# Fitting a nanobody to the surface of RsfS

The nanobody in this tutorial covers a patch of the bacterial ribosomal silencing factor RsfS where strands, loops and helical segments meet. Aromatic and aliphatic side chains share this surface with several charged ones.

Target sequence: MDSRQATFAAANAAEAKKSLSTVVLDVRQVTLIADYFVIAGGDSTNQVRAIVDSVDEALSKLGYRQRSIEGKADGRWVLLDYGDIIVHVLHEKERNFYKLEQFWNNGLIVPKVEWERSE

Starting nanobody: EVQLVESGGGVVQPGGSLRLSCAASGFNLGLFPMYWYRQAAGIERELIASITINGDTNYVDSVKGRFTISRDNSENTMYLQMNSLRAEDTGLYYCARPTIEESFLGLPPNEDSLYWGQGTLVTVSS

Here is the predicted structure of the unmutated complex.
């Protein structure tokens, strides 16, 4: 499974748990750390943890194992490191969420139509 | 668990060199800006060097041109190369990592929220 298709699976897993404003960033041309970032958000710590679990289940089925996870117990900002894929799941503090998207160049955004799975 | 372990400190004569290491575990060092601080006896810790996730470096004037911060992401380790050491450089040297939020938002380091190593002692004496 290449990292692009696995990233799309992670993004759709977040959407399945009603993630707020899911964003996929293709960072291959700007960093050597990873191929893709996924940014997702929940409106409660319980929803954040549910999104985390959904993403991990989806990536685990594709043979991806967490290298590390930080912040899950607190449920406010969770970072999941799968190597080529880095997933951030944030509690809804909309100002911080918008800052993350504005921090990275909009040209890196993979349009939702490319990754969204139809129901 | 986030852990940082410094090593490489020791006793060195003025003008000598040391290379400090900061071994990280529990997280990918390359995903975070990283810092070196030092603390002389009876003085507050002082930020002396930083490196961003993109590799940009910054130094306080007192070490600029003498110290070089770097990292090796494959070894999950940060380094501080210290050249032309002076007696004033004597102290405990700490590596530090910010929280996820501080890192991603690009906030200046806040000593109250940083993850710290245990420190490694550098003594510059004749």
């Amino acid at each position: 499974m290449d990292s692009r298709q696995a990233t799309f699976a992670a993004a759709n897993a977040a959407e399945a748990k009603k993630s707020l404003s899911t964003v996929v960033l293709d960072v291959r041309q700007v960093t050597l750390i990873a191929d893709y970032f996924v940014i997702a958000g929940g409106d409660s710590t319980n929803q954040v943890r549910a999104i985390v679990d959904s993403v991990d289940e989806a990536l685990s089925k594709l043979g991806y194992r967490q290298r590390s996870i930080e912040g899950k117990a607190d449920g406010r900002w969770v970072l999941l490191d799968y190597g080529d894929i880095i997933v951030h799941v944030l509690h809804e503090k909309e100002r911080n969420f918008y800052k993350l998207e504005q921090f990275w160049n909009n040209g890196l955004i993979v349009p939702k139509v490319e990754w969204e799975r139809s129901e | 668990e986030v852990q940082l372990v410094e090593s490489g400190g020791g006793v060195v004569q003025p003008g000598g060199s040391l290379r400090l290491s900061c071994a990280a575990s529990g997280f990918n060092l390359g995903l975070f800006p990283m810092y070196w601080y030092r603390q002389a006896a009876g003085i507050e810790r002082e930020l002396i060097a930083s490196i961003t996730i993109n590799g940009d470096t910054n130094y306080v004037d007192s070490v600029k041109g003498r110290f070089t911060i770097s990292r090796d992401n494959s070894e999950n380790t940060m380094y501080l190369q210290m050249n032309s050491l002076r007696a004033e450089d004597t102290g405990l040297y700490y590596c530090a990592r910010p929280t996820i939020e501080e890192s991603f938002l690009g906030l200046p380091p806040n000593e109250d929220s940083l993850y710290w190593g245990q420190g490694t002692l550098v003594t510059v004496s004749s």

Structures and outcomes alike are computed: a prediction, not an assay, settles each comparison. Residues are numbered sequentially along each chain, without an antibody numbering scheme. Every step alters the binder, starting from the best design so far and competing against it. Substitutions carry forward only where stated.

## CDR3 and CDR1 over the strands

Step 1. Binder Arg97, in the CDR3 loop, forms a salt bridge with target Glu70. What does Arg97Ser do?

Result: The predicted loss is large, and the binder can no longer be placed reliably. Serine is short and uncharged, so the missing salt bridge is the likely cause.

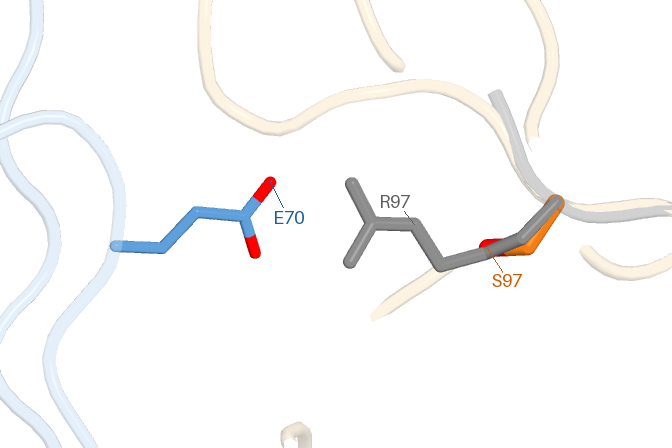
Arg97Ser laid onto the earlier pose near target Glu70, with the old side chain gray, the new one orange and the target blue. Each close-up shows one of several predicted models, with close polar atoms joined by dashes; the text counts only contacts that most of the models share.

Step 2. Binder Leu31 rests against target Ile33, Asp81 and Ile86, and binder Phe104 against target Trp77, His88, Leu100 and Trp104. What if both change along with Arg97, in Leu31Phe + Arg97Gln + Phe104Tyr?

Result: The variant comes out far behind in the prediction, with no trustworthy placement. Removing the arginine's charge may be enough, but the three effects cannot be separated.

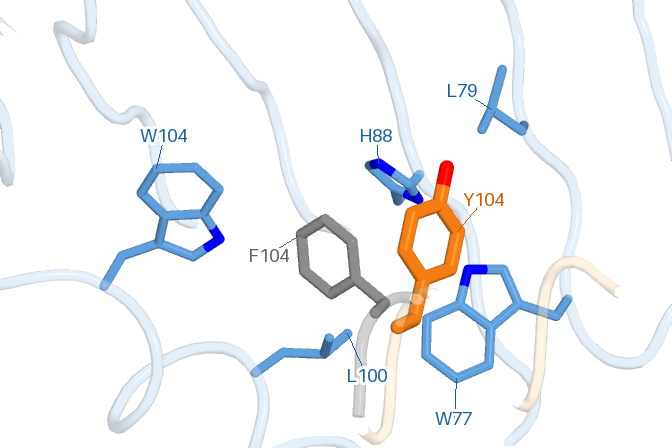
Phe104Tyr laid onto the earlier pose, among target Trp77, Leu79, His88, Leu100 and Trp104.

Step 3. Binder Gly30 grazes target Ile33, while binder Ile100 lies on target Glu70, Trp77 and Leu79. How does Gly30Arg + Ile100Arg + Phe104Trp fare?

Result: It underperforms in silico. Yet Arg30 pairs with target Asp81, Arg100 pairs with target Glu70, and the new tryptophan packs broadly. Position 100 trades its packing on target Trp77 for a backbone hydrogen bond, a possible cost that this step does not isolate.

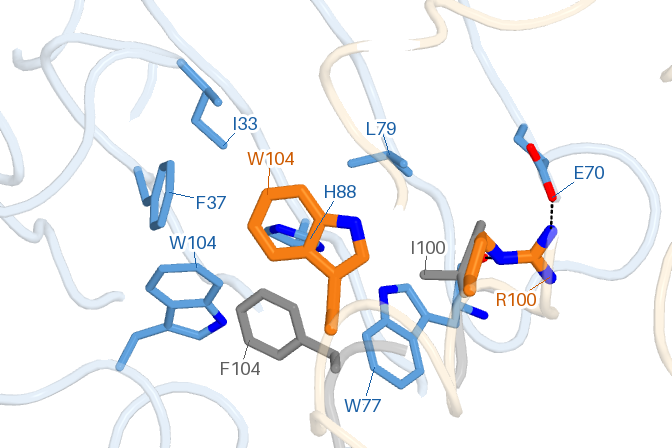
Phe104Trp and Ile100Arg, with target residues including Phe37, Glu70, Trp77 and Leu79.

Step 4. What about Gly30Arg alone, replacing the CDR1 glycine beside target Ile33?

Result: The modelled interface improves, and Arg30 is kept. It forms a salt bridge with target Asp81 and a hydrogen bond to the backbone of target Gly83. These probably outweigh the nearby positive charge of target Arg67.

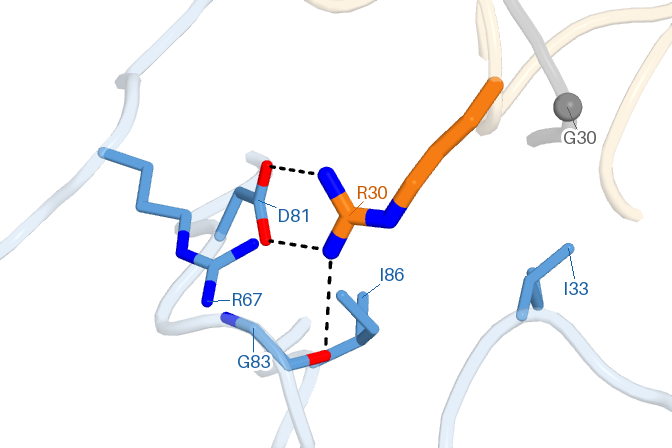
Gly30Arg with target Ile33, Arg67, Asp81, Gly83 and Ile86.

## The binder's loops and the target's aromatic patch

Step 5. Binder Pro33 in CDR1, and Pro98 and Asp112 in CDR3, make no lasting contact with the target. What follows from Pro33Ser + Pro98Gly + Asp112Lys?

Result: The trio is predicted to be beneficial and is carried forward. None of the new residues engages the target, but binder Arg30 gains a hydrogen bond to the backbone of target Ile33, and binder Phe104 gains a backbone hydrogen bond with target Trp104. Removing prolines may let the loops settle differently, though no single substitution can take the credit.

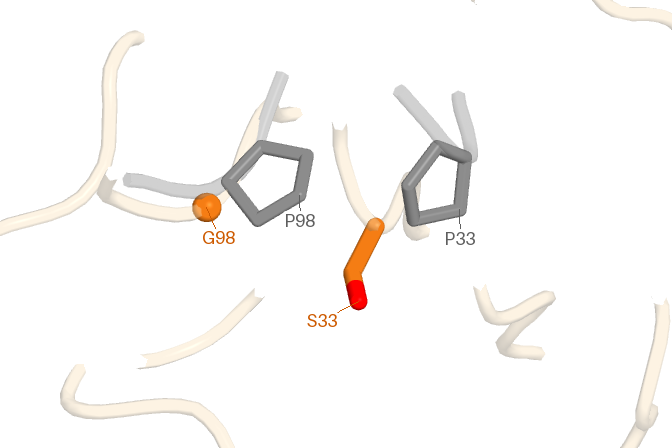
Pro33Ser and Pro98Gly, with no target residue close enough to draw.

Step 6. Binder Phe104 now sits among target Phe37, Trp77, His88, Leu100 and Trp104. What happens with Phe104Val?

Result: The modelled interface deteriorates sharply. Valine reaches only target Trp77, and the backbone hydrogen bond disappears. Being hydrophobic seems insufficient here without the size to span the pocket.

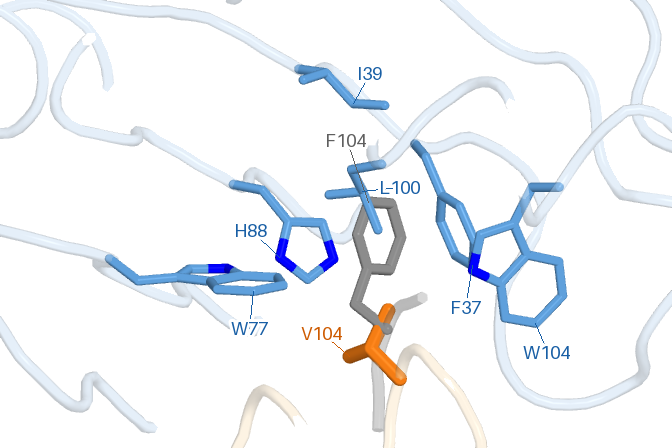
Phe104Val with target Phe37, Ile39, Trp77, His88, Leu100 and Trp104.

Step 7. Further along CDR3, Leu107 has no regular partner on the target. How does Leu107Gln compare?

Result: It is predicted to be neutral. Glutamine only brushes target Tyr98, which suggests a position at the margin of the interface.

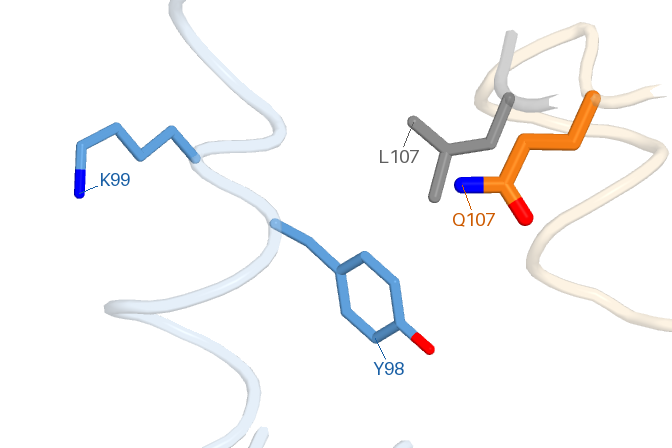
Leu107Gln near target Tyr98 and Lys99.

Step 8. In CDR2, Thr52 has no stable target contact, and Ile53 leans on target Ile33 and Trp104. What if they change together with the pocket phenylalanine, in Thr52Glu + Ile53Val + Phe104Trp?

Result: The prediction comes out level. Val53 keeps the same partners, and Glu52 finds none. The tryptophan adds target Leu79 and Ile86 but gives up Leu100. The individual effects may be small, or they may cancel.

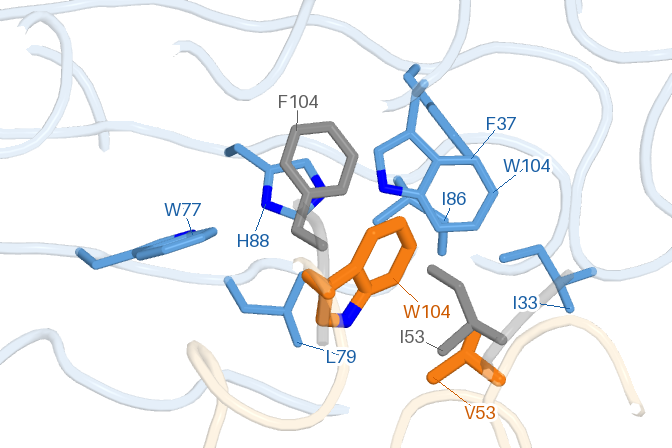
Phe104Trp and Ile53Val, with target residues including Ile33, Trp77, Leu79, Ile86 and Trp104.

Step 9. Binder Glu101 lies against target Trp77. What does Glu101Ile bring?

Result: It brings a predicted loss. Isoleucine touches target Trp77 and Tyr98, but target Trp104 loses its packing with binder Ile53 and its backbone hydrogen bond with binder Phe104. A branched, nonpolar side chain may shift the loop at the expense of contacts elsewhere.

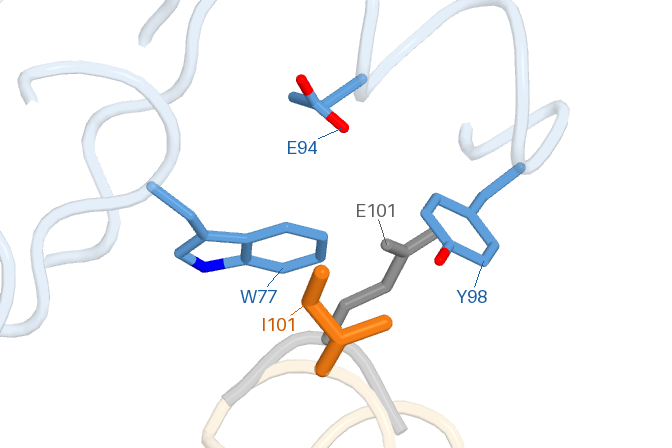
Glu101Ile with target Trp77, Glu94 and Tyr98.

Step 10. Binder Ser103, in CDR3, makes no persistent contact with the target. What is the effect of Ser103Arg?

Result: It is predicted to be strongly deleterious, leaving no dependable binding geometry. The contacts do not explain this. Perhaps a long, charged side chain cannot fit beside the pocket residue.

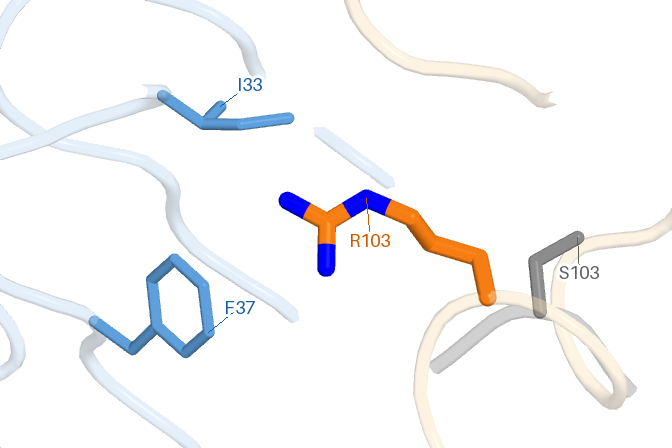
Ser103Arg near target Ile33 and Phe37.

Step 11. Binder Phe104 still occupies the pocket lined by target Phe37, Trp77, His88, Leu100 and Trp104. How does Phe104Trp do by itself?

Result: It outperforms the best design so far in silico and is adopted. The larger ring lets go of target Leu100 but reaches Ile33, Leu79 and Ile86, and the backbone hydrogen bond remains. Binder Asn28 also gains a hydrogen bond to target Asp81, and binder Phe32 meets target Glu70. Fuller packing is the likely benefit, which the accompanying substitutions or a different background may have masked in steps 3 and 8.

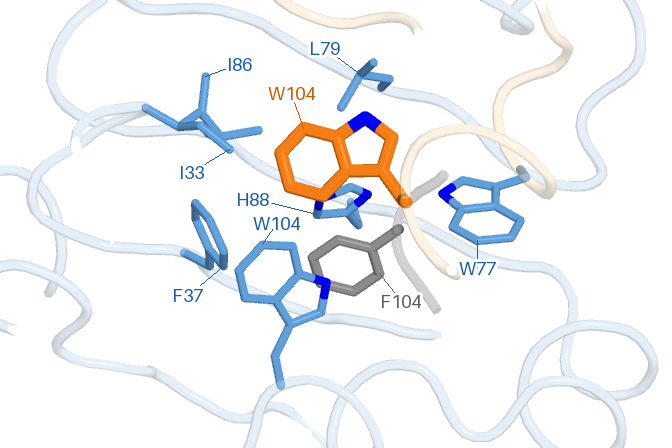
Phe104Trp with target Ile33, Phe37, Trp77, Leu79, Ile86, His88 and Trp104.

Step 12. Binder Asn54 hydrogen-bonds to target Thr31, binder Thr57 has no settled partner, and binder Glu101 rests on target Trp77 and Tyr98. Where does Asn54Gly + Thr57Pro + Glu101Lys land?

Result: It roughly ties in the prediction. The bond to target Thr31 goes, while Lys101 keeps both aromatic partners and hydrogen-bonds to Tyr98. Taken with step 9, this suggests that a long, flexible, polar side chain matters more at 101 than the sign of its charge.

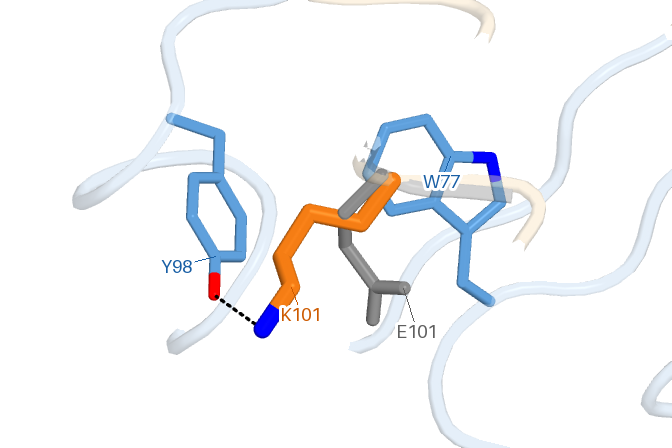
Glu101Lys with target Trp77 and Tyr98.

Step 13. Binder Trp104 spans the pocket, touching target Phe37, Trp77, Ile86 and their neighbours. What comes of Trp104Gln?

Result: The variant falls behind in the prediction. Glutamine retains only target Trp77 and His88, and the backbone hydrogen bond is lost. Like valine, it probably offers too little surface to replace an aromatic ring.

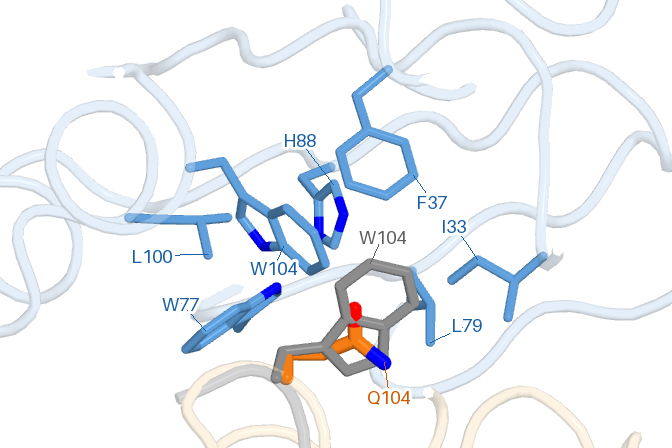
Binder Trp104Gln, with target residues including Phe37, Trp77, His88 and Trp104.

## CDR1, CDR2 and the end of CDR3

Step 14. In CDR1, Leu31 now nestles against target Leu79 and Asp81. What does Leu31Gln change?

Result: A large predicted loss follows. Glutamine hydrogen-bonds to target Asp81 but no longer touches Leu79. The new polar bond apparently cannot repay the lost hydrophobic packing.

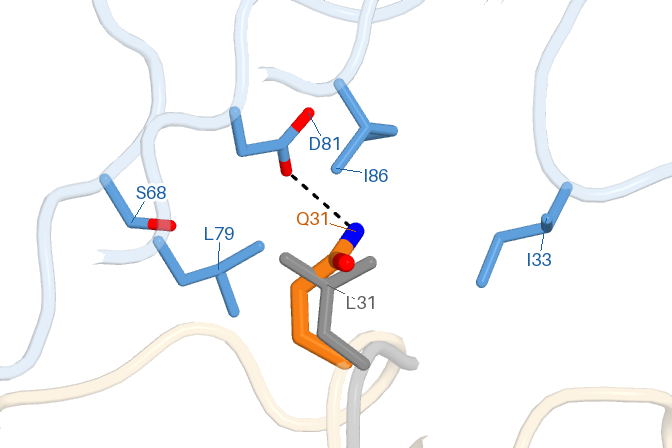
Leu31Gln with target Ile33, Ser68, Leu79, Asp81 and Ile86.

Step 15. Binder Ile53 contacts target Ile33 and Trp104. How does the interface respond to Ile53Leu?

Result: The prediction is essentially unchanged. Leucine keeps both partners, although binder Trp104 loses touch with target Ile33. Together with the valine in step 8, this suggests that several aliphatic shapes fit here.

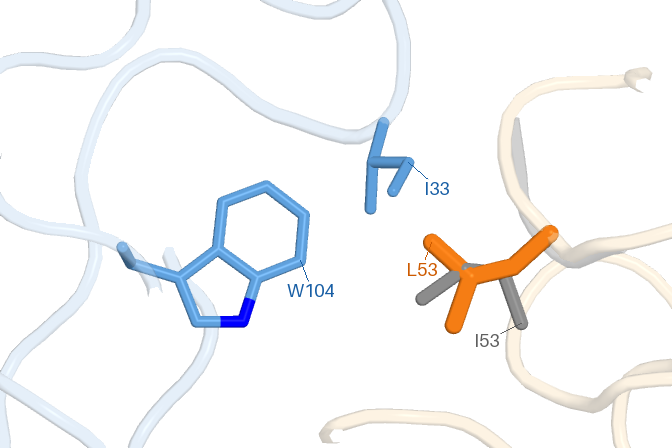
Ile53Leu with target Ile33 and Trp104.

Step 16. Binder Thr57, Lys112 and Ser113 all lack sustained target contacts. What happens with Thr57Ile + Lys112Asp + Ser113Thr?

Result: The combination is neutral in silico, and none of the three gains a partner. Position 112 is back to aspartate here, hinting that the gain in step 5 owes more to one or both proline replacements.

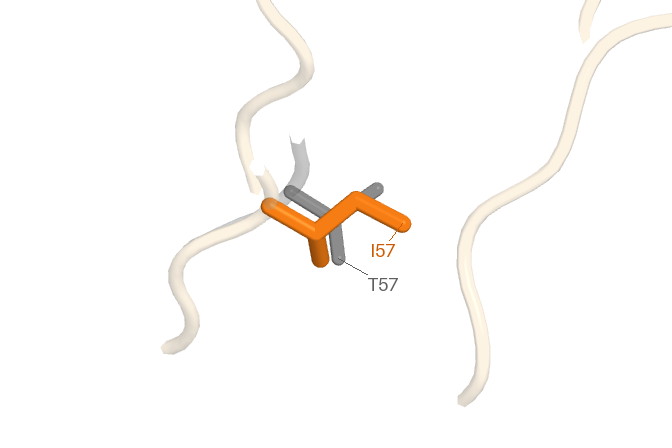
Thr57Ile, with no target residue near enough to show.

Step 17. Binder Asn110, like Lys112 and Ser113, has no consistent contact with the target. How does Asn110Asp + Lys112Ser + Ser113Thr perform?

Result: There is no clear predicted gain or loss. The new residues do not engage the target either, which probably explains the tolerance.

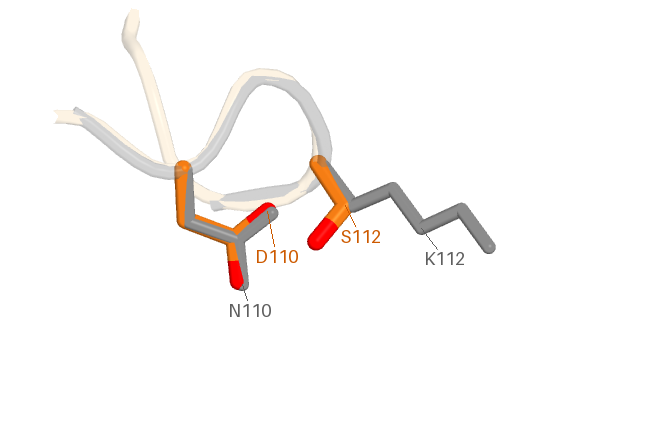
Asn110Asp and Lys112Ser, with no target residue in drawing range.

Step 18. Binder Thr52 sits next to Ile53 without a regular target partner of its own. What does Thr52Leu do?

Result: It comes out about even in the prediction. Leucine also finds no partner. Binder Ile100 regains target Leu79 while binder Asn54 loses its bond to target Thr31, changes that may be minor or offsetting.

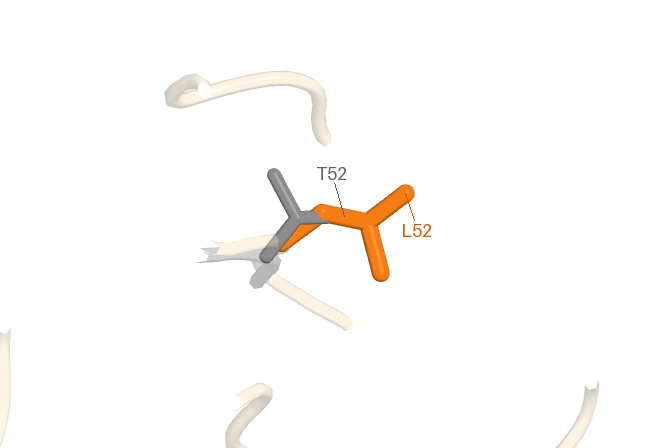
Thr52Leu, with no target residue close enough to appear.

## What this surface wants

The best design overall carries Gly30Arg + Pro33Ser + Pro98Gly + Phe104Trp + Asp112Lys. It comes out far ahead of the starting nanobody in the prediction, and its interface is modelled with confidence.

Final nanobody: EVQLVESGGGVVQPGGSLRLSCAASGFNLRLFSMYWYRQAAGIERELIASITINGDTNYVDSVKGRFTISRDNSENTMYLQMNSLRAEDTGLYYCARGTIEESWLGLPPNEKSLYWGQGTLVTVSS

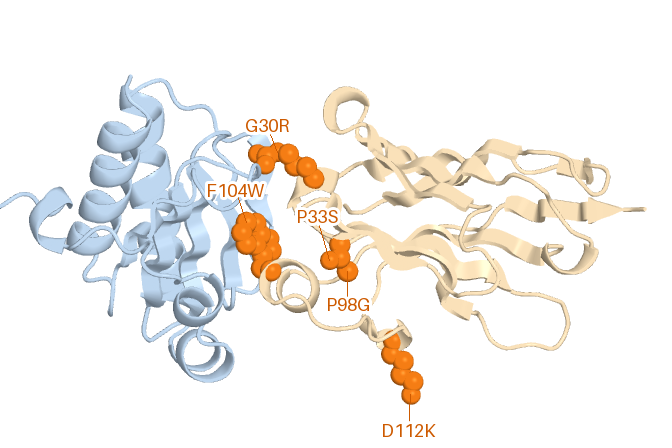
The whole final complex, with the target pale blue, the binder pale orange and the side chains that differ from the start as orange spheres.

The predictions favor a large aromatic residue at binder position 104, with tryptophan the best of those tried, filling the pocket around target Phe37, Trp77 and His88. They also favor a hydrophobic leucine at 31 against target Leu79, and arginines at 30 and 97 paired with target Asp81 and Glu70, respectively.

Around these anchors, the modelled interface suits an aliphatic residue at binder position 53 and a long polar one at 101. It retains binder Ile100 and Leu105 against target Trp77, and it benefits from the group of substitutions that removes the prolines at 33 and 98. Binder positions 52, 57, 107, 110, 112 and 113 appear tolerant.

The predictions argue against a small or polar residue at binder position 104, glutamine at 31, isoleucine at 101 and loss of the charge at 97. They also disfavor arginine at 103, a reminder that a residue without target contacts is not always free to change.